User: What surface of this Rhizobium transcriptional regulator does the nanobody cover?

Target: MNDVGSSRNSLTQKSELEVLAVAAIREHRRLIAADEAVYKEWTRASADPSFSAAVLKSLQDEYVARQKKSEVQQEELSEIIDALGYIPEVPLDKHE

Starting nanobody: DVQLVESGGGLVHPGGSLRLSCAASGRTLGTYNVGWFRQAPGKDREFVAAIRAFSDITYYADSVQGRFTISRDNDKNSVYLQMNSLKPEDTAVYYCAAGYAPPRLRSAGSYPYWGRGTQVTVSS

The predicted pose of the binder on its target:
């Protein structure tokens, strides 16, 4: 009896997994860039006494929430990497 | 959870070199940001160097810029700190740390996972 779960070519499955890993690495980099932007905004506001405590709290809440989202995404990416068995090379965007 | 073990510390004369290793088990280290920190007796822990996951962008404390190099070898699930032109003020316990929480790569509080440290002593 054939194993229905292995009806796919193993080369095709690895190819699909690598596509997922590449996309997840790019998504990770985009999330990190957004996290850095919010953190820099919070840091600048914290040094400026014209910003209210409510604004500072709102910025802090945002960077904490973003950190949690990024941690979940990175854990999902780590699971994809574990299944793939290597970290594919993903070129950085043209302008960094 | 990732477990980190530092090695490669020792006694070296001023001007000498050492290479520290941070080997990981439990998870793939290449998916973490990794930092090196050091602590001399009676002093606060200080940032030395860090390398970002996936982009391999590196960061250095001013006091080590140009002398130390952080690098990653995903095949060995390890991160390295090459330390050249060592000075007596580099004497400290060196710790490897790993975490997902980027934007504060220079801050020890951004890293939940820590090794036990390896001693580096620079003395004539």

Advisor: It covers a mostly helical face, running from target Ile25 to Tyr39 and from Gln67 to Asp82, plus the loop residue Ile87. Acidic side chains lie among hydrophobic ones. Numbering is sequential along each chain, not by an antibody scheme. All structures and effects on binding here are computed, and none is measured.

User: Each step edits the parent, the best design so far. What does P102L+P103K do in CDR3?

Advisor: It is expected to reduce affinity sharply. Binder Pro102 rests on target Ile32 and Pro103 grazes target Asp35, but the variant has no reliable pose. Losing both prolines may loosen the loop.

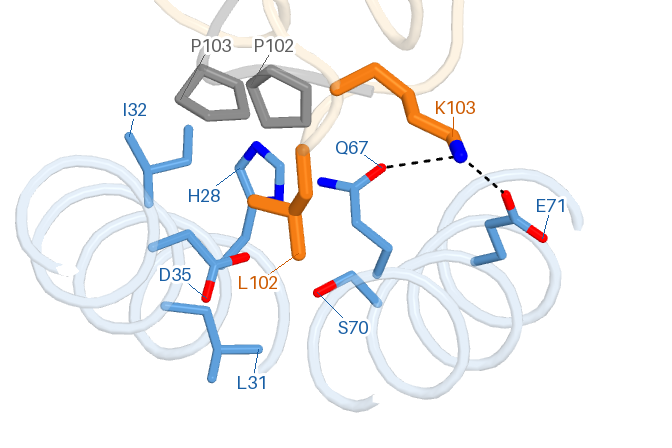
P102L+P103K near target Ile32 and Asp35, with old side chains gray, new ones orange and target residues blue. The close-ups each come from a single predicted structure, whose polar contacts are dashed; some don't hold up in repeat predictions, and the text doesn't count them.

User: And Y32M+Y59R?

Advisor: Predicted affinity falls. These tyrosines, in CDR1 and CDR2, only brush target Gln74 and Glu36 respectively. Such light contacts don't explain why the variant's placement becomes uncertain.

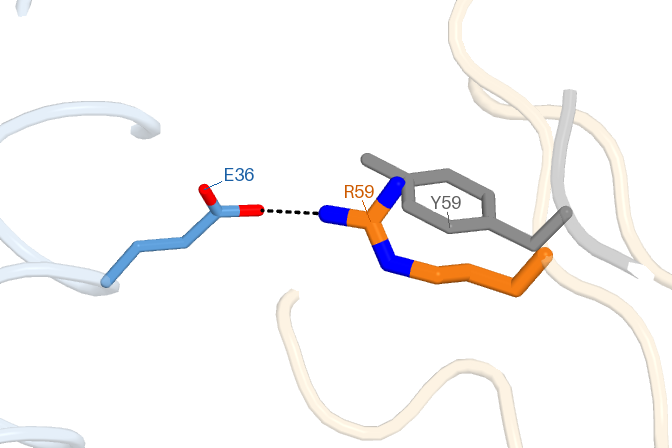
Y59R beside target Glu36.

User: What about S55T+Y100L?

Advisor: That pair is expected to reduce affinity. CDR2 position 55 skims target Arg29 either way. In CDR3, leucine keeps Tyr100's packing on target Gln74 but cannot make its hydrogen bond to Ser78. Binder Phe54 also loses its backbone hydrogen bond to Arg29.

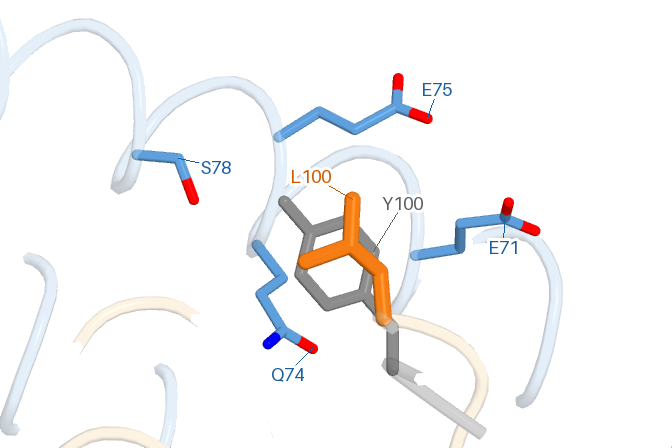
Y100L with target Gln74 and Ser78.

User: How does Y100V+A101P fare?

Advisor: A large loss of affinity is expected. No dependable pose replaces the one where Tyr100 meets target Gln74 and Ser78 and Ala101 skirts Gln67 and Glu71. Valine may be too short, or proline may distort CDR3.

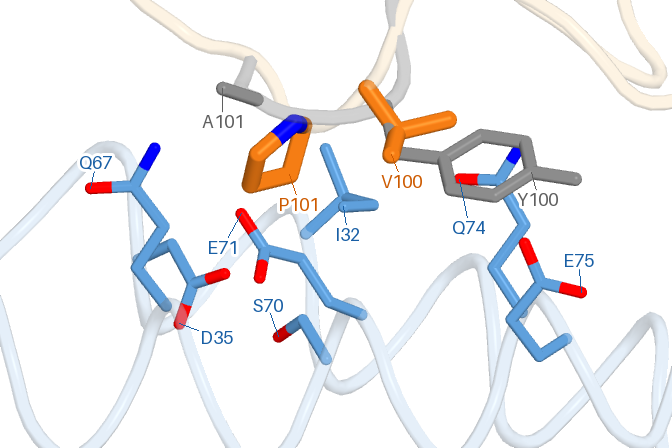
Y100V+A101P near target Gln67, Glu71 and Gln74.

User: Next, G30P+Y100R?

Advisor: It should reduce affinity greatly, and the model cannot place the binder with confidence. Gly30 in CDR1, just touching target Ile87, turns rigid, while a flexible, charged chain replaces the ring against target Gln74.

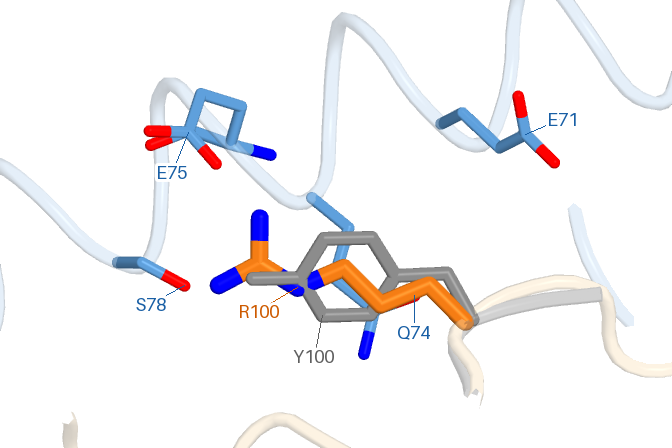
Y100R laid onto the parent's pose, near target Gln74 and Ser78.

User: And G30M+Y100R?

Advisor: Again, predicted affinity drops steeply and the pose is uncertain. The shared arginine is a suspect, but both variants also remove Gly30, whose small size may matter beside target Ile87.

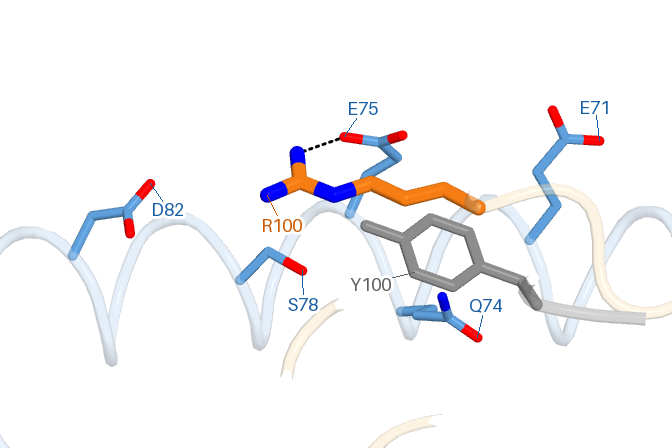
Y100R with target Glu71, Gln74, Glu75 and Ser78.

User: What happens with R27A+F54S?

Advisor: This is expected to reduce affinity severely, leaving no trustworthy pose. Arg27 in CDR1 forms a salt bridge with target Glu75, and Phe54 in CDR2 nestles against target Ile25, His28, Leu77 and Ile87. Alanine lacks the charge and serine the hydrophobic bulk, so either could be responsible.

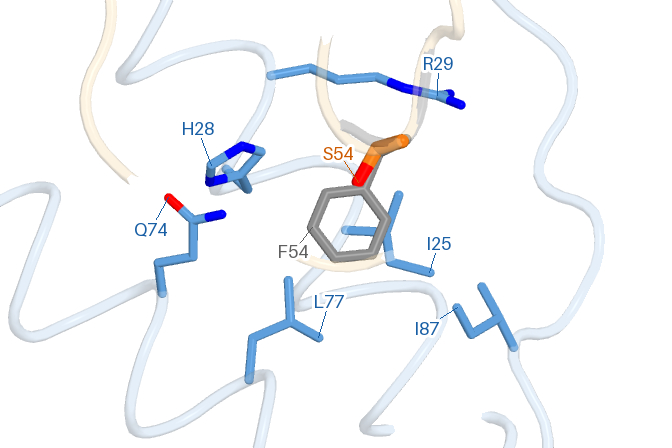
F54S laid onto the parent's pose, among target Ile25, His28, Leu77 and Ile87.

User: How about Y32F+P103Y?

Advisor: It is expected to enhance affinity, and becomes the parent. Phe32 sits lightly by target Gln74 and Ser78. Where Pro103 only grazed target Asp35, Tyr103 lies against Gln67. Binder Pro102 gains target Gln67 and Ser70, though binder Arg52 leaves target Ile32. Closer CDR3 packing may explain the gain, but neither edit is tested alone.

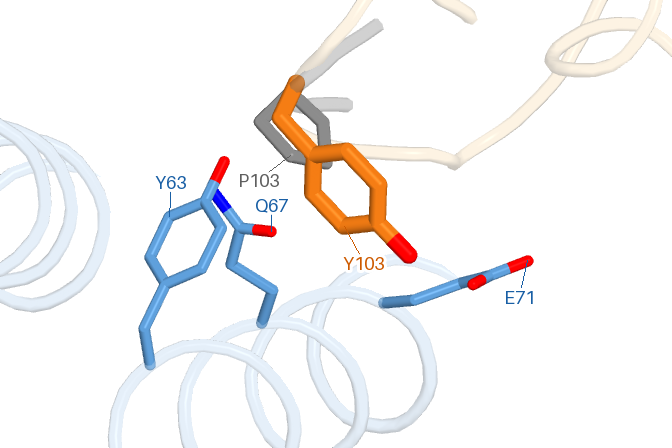
P103Y near target Tyr63 and Gln67, with the old binder laid onto the new pose.

User: What does G26A+Y103L do?

Advisor: Predicted affinity rises, so both edits carry forward. CDR1 position 26 has no lasting target contact before or after. Leu103 keeps target Gln67, adds a backbone hydrogen bond to it, and reaches Asp35 and Glu36. Leucine may fit between the helices better than a flat ring.

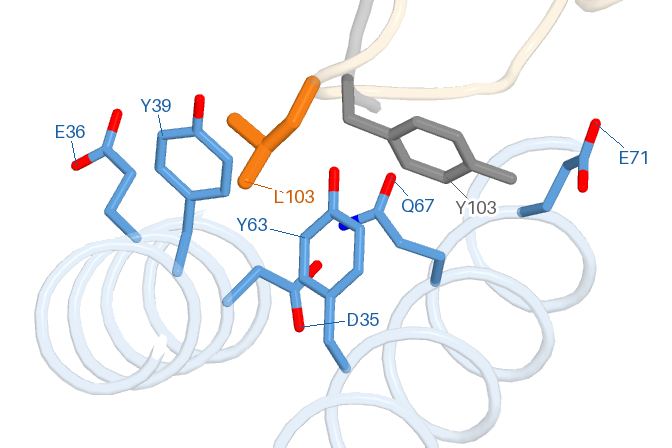
Y103L among target Asp35, Glu36 and Gln67.

User: And T31I+A108P?

Advisor: The expected effect is a large reduction in affinity. In CDR1, Ile31 retains the packing on target Ser78 and Ile81 and the backbone bond to Gln74, but lacks threonine's hydroxyl for Ser78. Binder Arg27 loses packing on target Asp82 and Thr28 its hydrogen bonds there, although Phe54 regains its bond to target Arg29. CDR3 position 108 stays clear of the target.

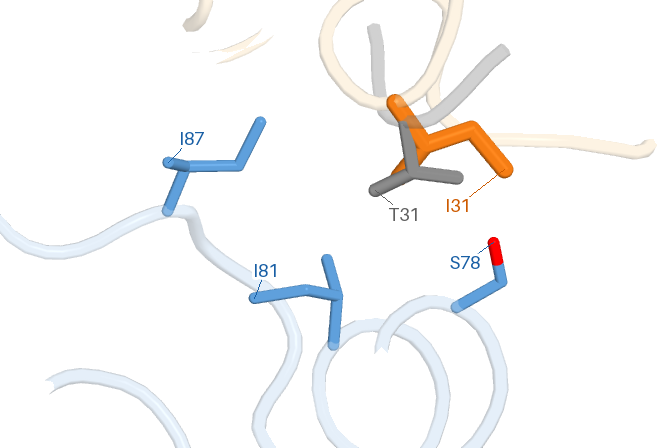
T31I with target Ser78, Ile81 and Ile87.

User: What about T31I+R106A?

Advisor: This too is expected to reduce affinity, though less. CDR3 position 106 makes no stable contact either way. Ile31 again forfeits the hydrogen bond to target Ser78, and binder Arg27 and Thr28 lose some hold on Asp82, despite gains in other loops. The repetition suggests that threonine helps seat CDR1.

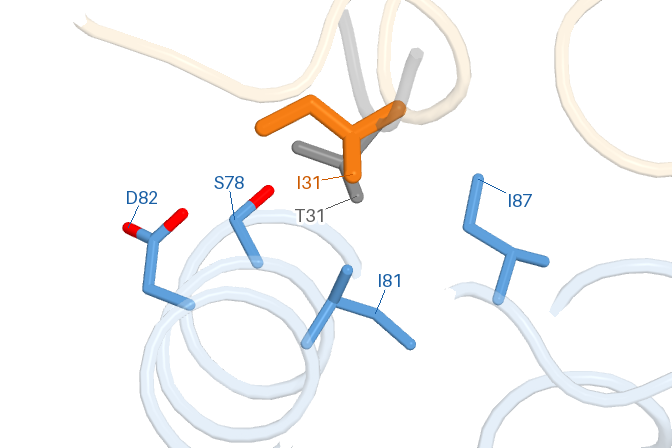
T31I near target Ser78, Ile81 and Asp82.

User: How does R27Q+F32Y turn out?

Advisor: Affinity is predicted to fall a long way, with no convincing pose. The parent's Arg27 now hydrogen-bonds to target Ser78 and pairs with Asp82, a salt bridge that neutral glutamine cannot make. Position 32 regains a hydroxyl near target Gln74, which may also contribute.

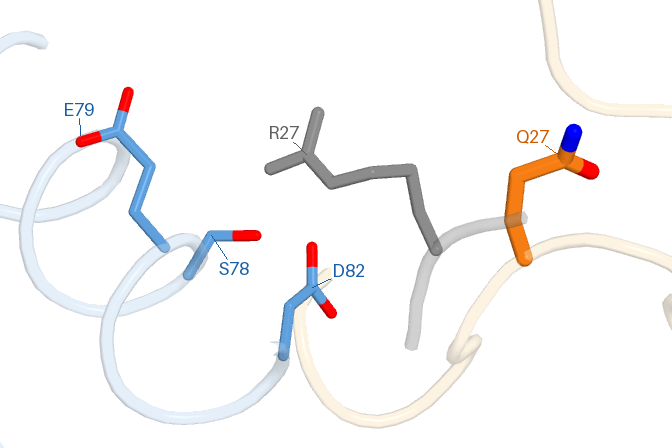
R27Q beside target Ser78, Glu79 and Asp82.

User: And Y100F+R106A?

Advisor: Together they are expected to enhance affinity, giving a new parent. Here Tyr100 lies along target Glu71, Gln74, Glu75 and Ser78 without a hydrogen bond, so its hydroxyl looks dispensable. Phe100 keeps all but Glu71, and binder Phe54 recovers its backbone bond to target Arg29. Ala106 stays off the interface, though an indirect effect is possible.

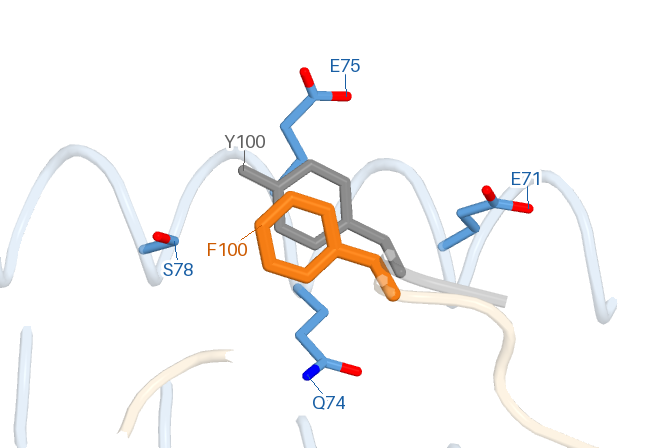
Y100F along target Glu71, Gln74, Glu75 and Ser78.

User: What does F100L+P102G do?

Advisor: It should reduce affinity. Leu100 trades target Ser78 for Glu71. Pro102 presses on target Asp35, Gln67 and Ser70, whereas glycine scarcely reaches Gln67, and binder Phe54 loses its bond to target Arg29. Less packing and a floppier loop are plausible causes.

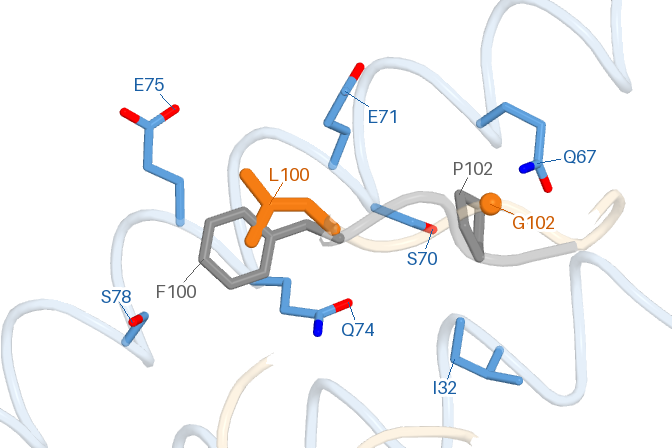
F100L+P102G near target Gln67, Ser70, Gln74 and Ser78.

User: How about A53Y+F54W in CDR2?

Advisor: A major reduction in affinity is expected. Ala53 only brushes target His28 and Gln74, while Tyr53 packs against both and hydrogen-bonds to His28. Trp54 keeps target Ile25 and Leu77 and bonds to Gln74, but loses His28, Ile87 and the backbone bond to Arg29. Two larger rings may crowd a site that phenylalanine already fills.

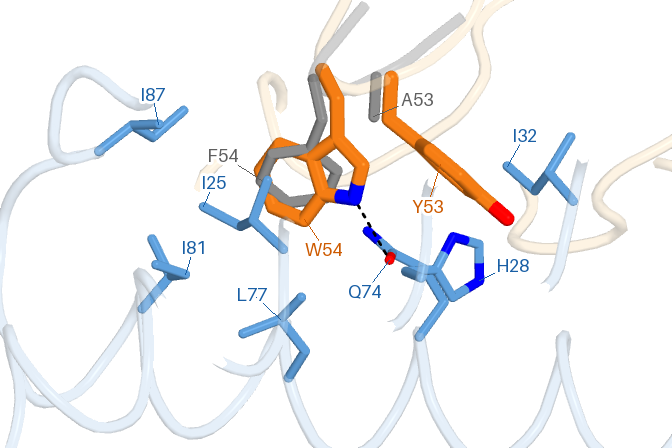
A53Y+F54W among target Ile25, His28, Gln74 and Leu77.

User: And F100R+A101N?

Advisor: That is expected to reduce affinity substantially. Arg100 still packs on target Gln74 and Glu75, adding a salt bridge to Glu75 and a hydrogen bond to Ser78. Asn101 bonds to target Glu71, which alanine only skims, and touches Gln67. These contacts don't explain the loss; perhaps they fail to repay the cost of shedding water.

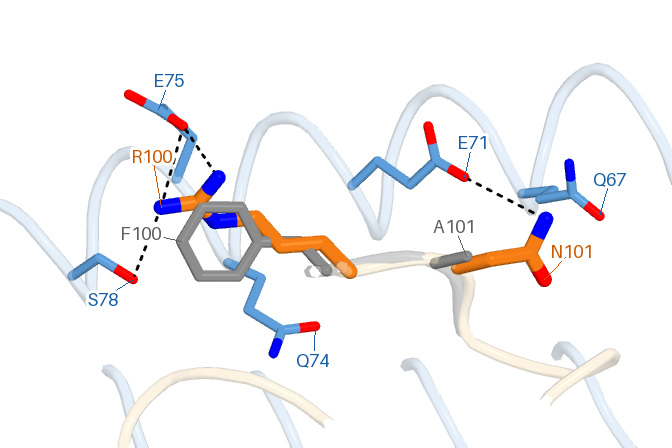
F100R+A101N with target Gln67, Glu71, Glu75 and Ser78.

User: What about N33D+A53E?

Advisor: Modelled affinity drops heavily, and the pose is unresolved. Asn33 in CDR1 and Ala53 in CDR2 both sit close to target Gln74. Two added negative charges probably suit this acidic face poorly.

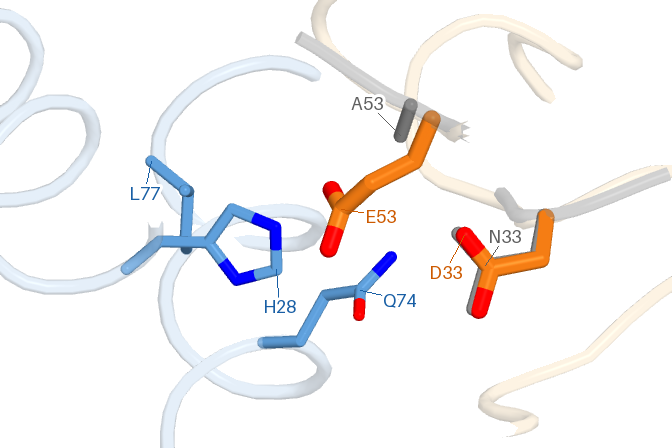
N33D+A53E laid onto the parent's pose, near target His28, Gln74 and Leu77.

User: Which design comes out best, and what does this target want?

Advisor: The best carries G26A+Y32F+Y100F+P103L+R106A. Its interface is confidently modelled, and it is expected to enhance affinity greatly over the start.

Final nanobody: DVQLVESGGGLVHPGGSLRLSCAASARTLGTFNVGWFRQAPGKDREFVAAIRAFSDITYYADSVQGRFTISRDNDKNSVYLQMNSLKPEDTAVYYCAAGFAPLRLASAGSYPYWGRGTQVTVSS

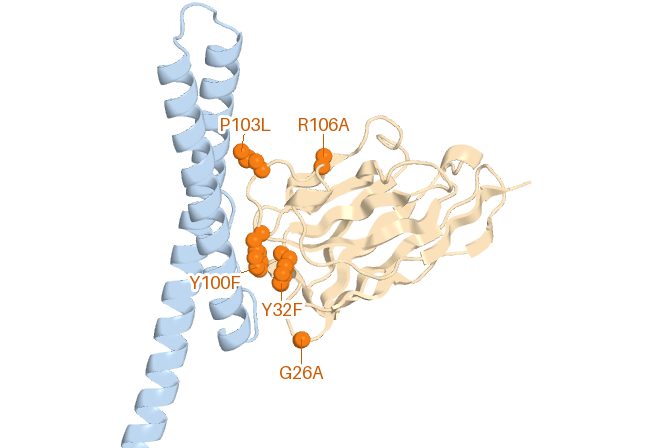
The whole final complex, with the target pale blue, the binder pale orange and side chains that differ from the start as orange spheres.

The predictions favor polar anchors in CDR1: Arg27 and Thr28 against target Asp82, and Thr31's hydroxyl on target Ser78. In CDR2, Arg52 pairs with target Glu36, and Phe54 fills the patch formed by target Ile25, His28, Leu77 and Ile87. CDR3 does best with nonpolar packing: Phe100 along target Gln74, Glu75 and Ser78, Pro102 against Asp35, Gln67 and Ser70, and Leu103 among Asp35, Glu36, Tyr39, Tyr63 and Gln67.

Because the edits come in pairs, individual roles remain inferences. Still, the predictions argue against removing Arg27, Thr31 or Pro102, replacing Gly30, resizing Phe54, putting bulk at 53 or acids at 33 and 53, and exchanging the ring at 100 for leucine, valine or arginine.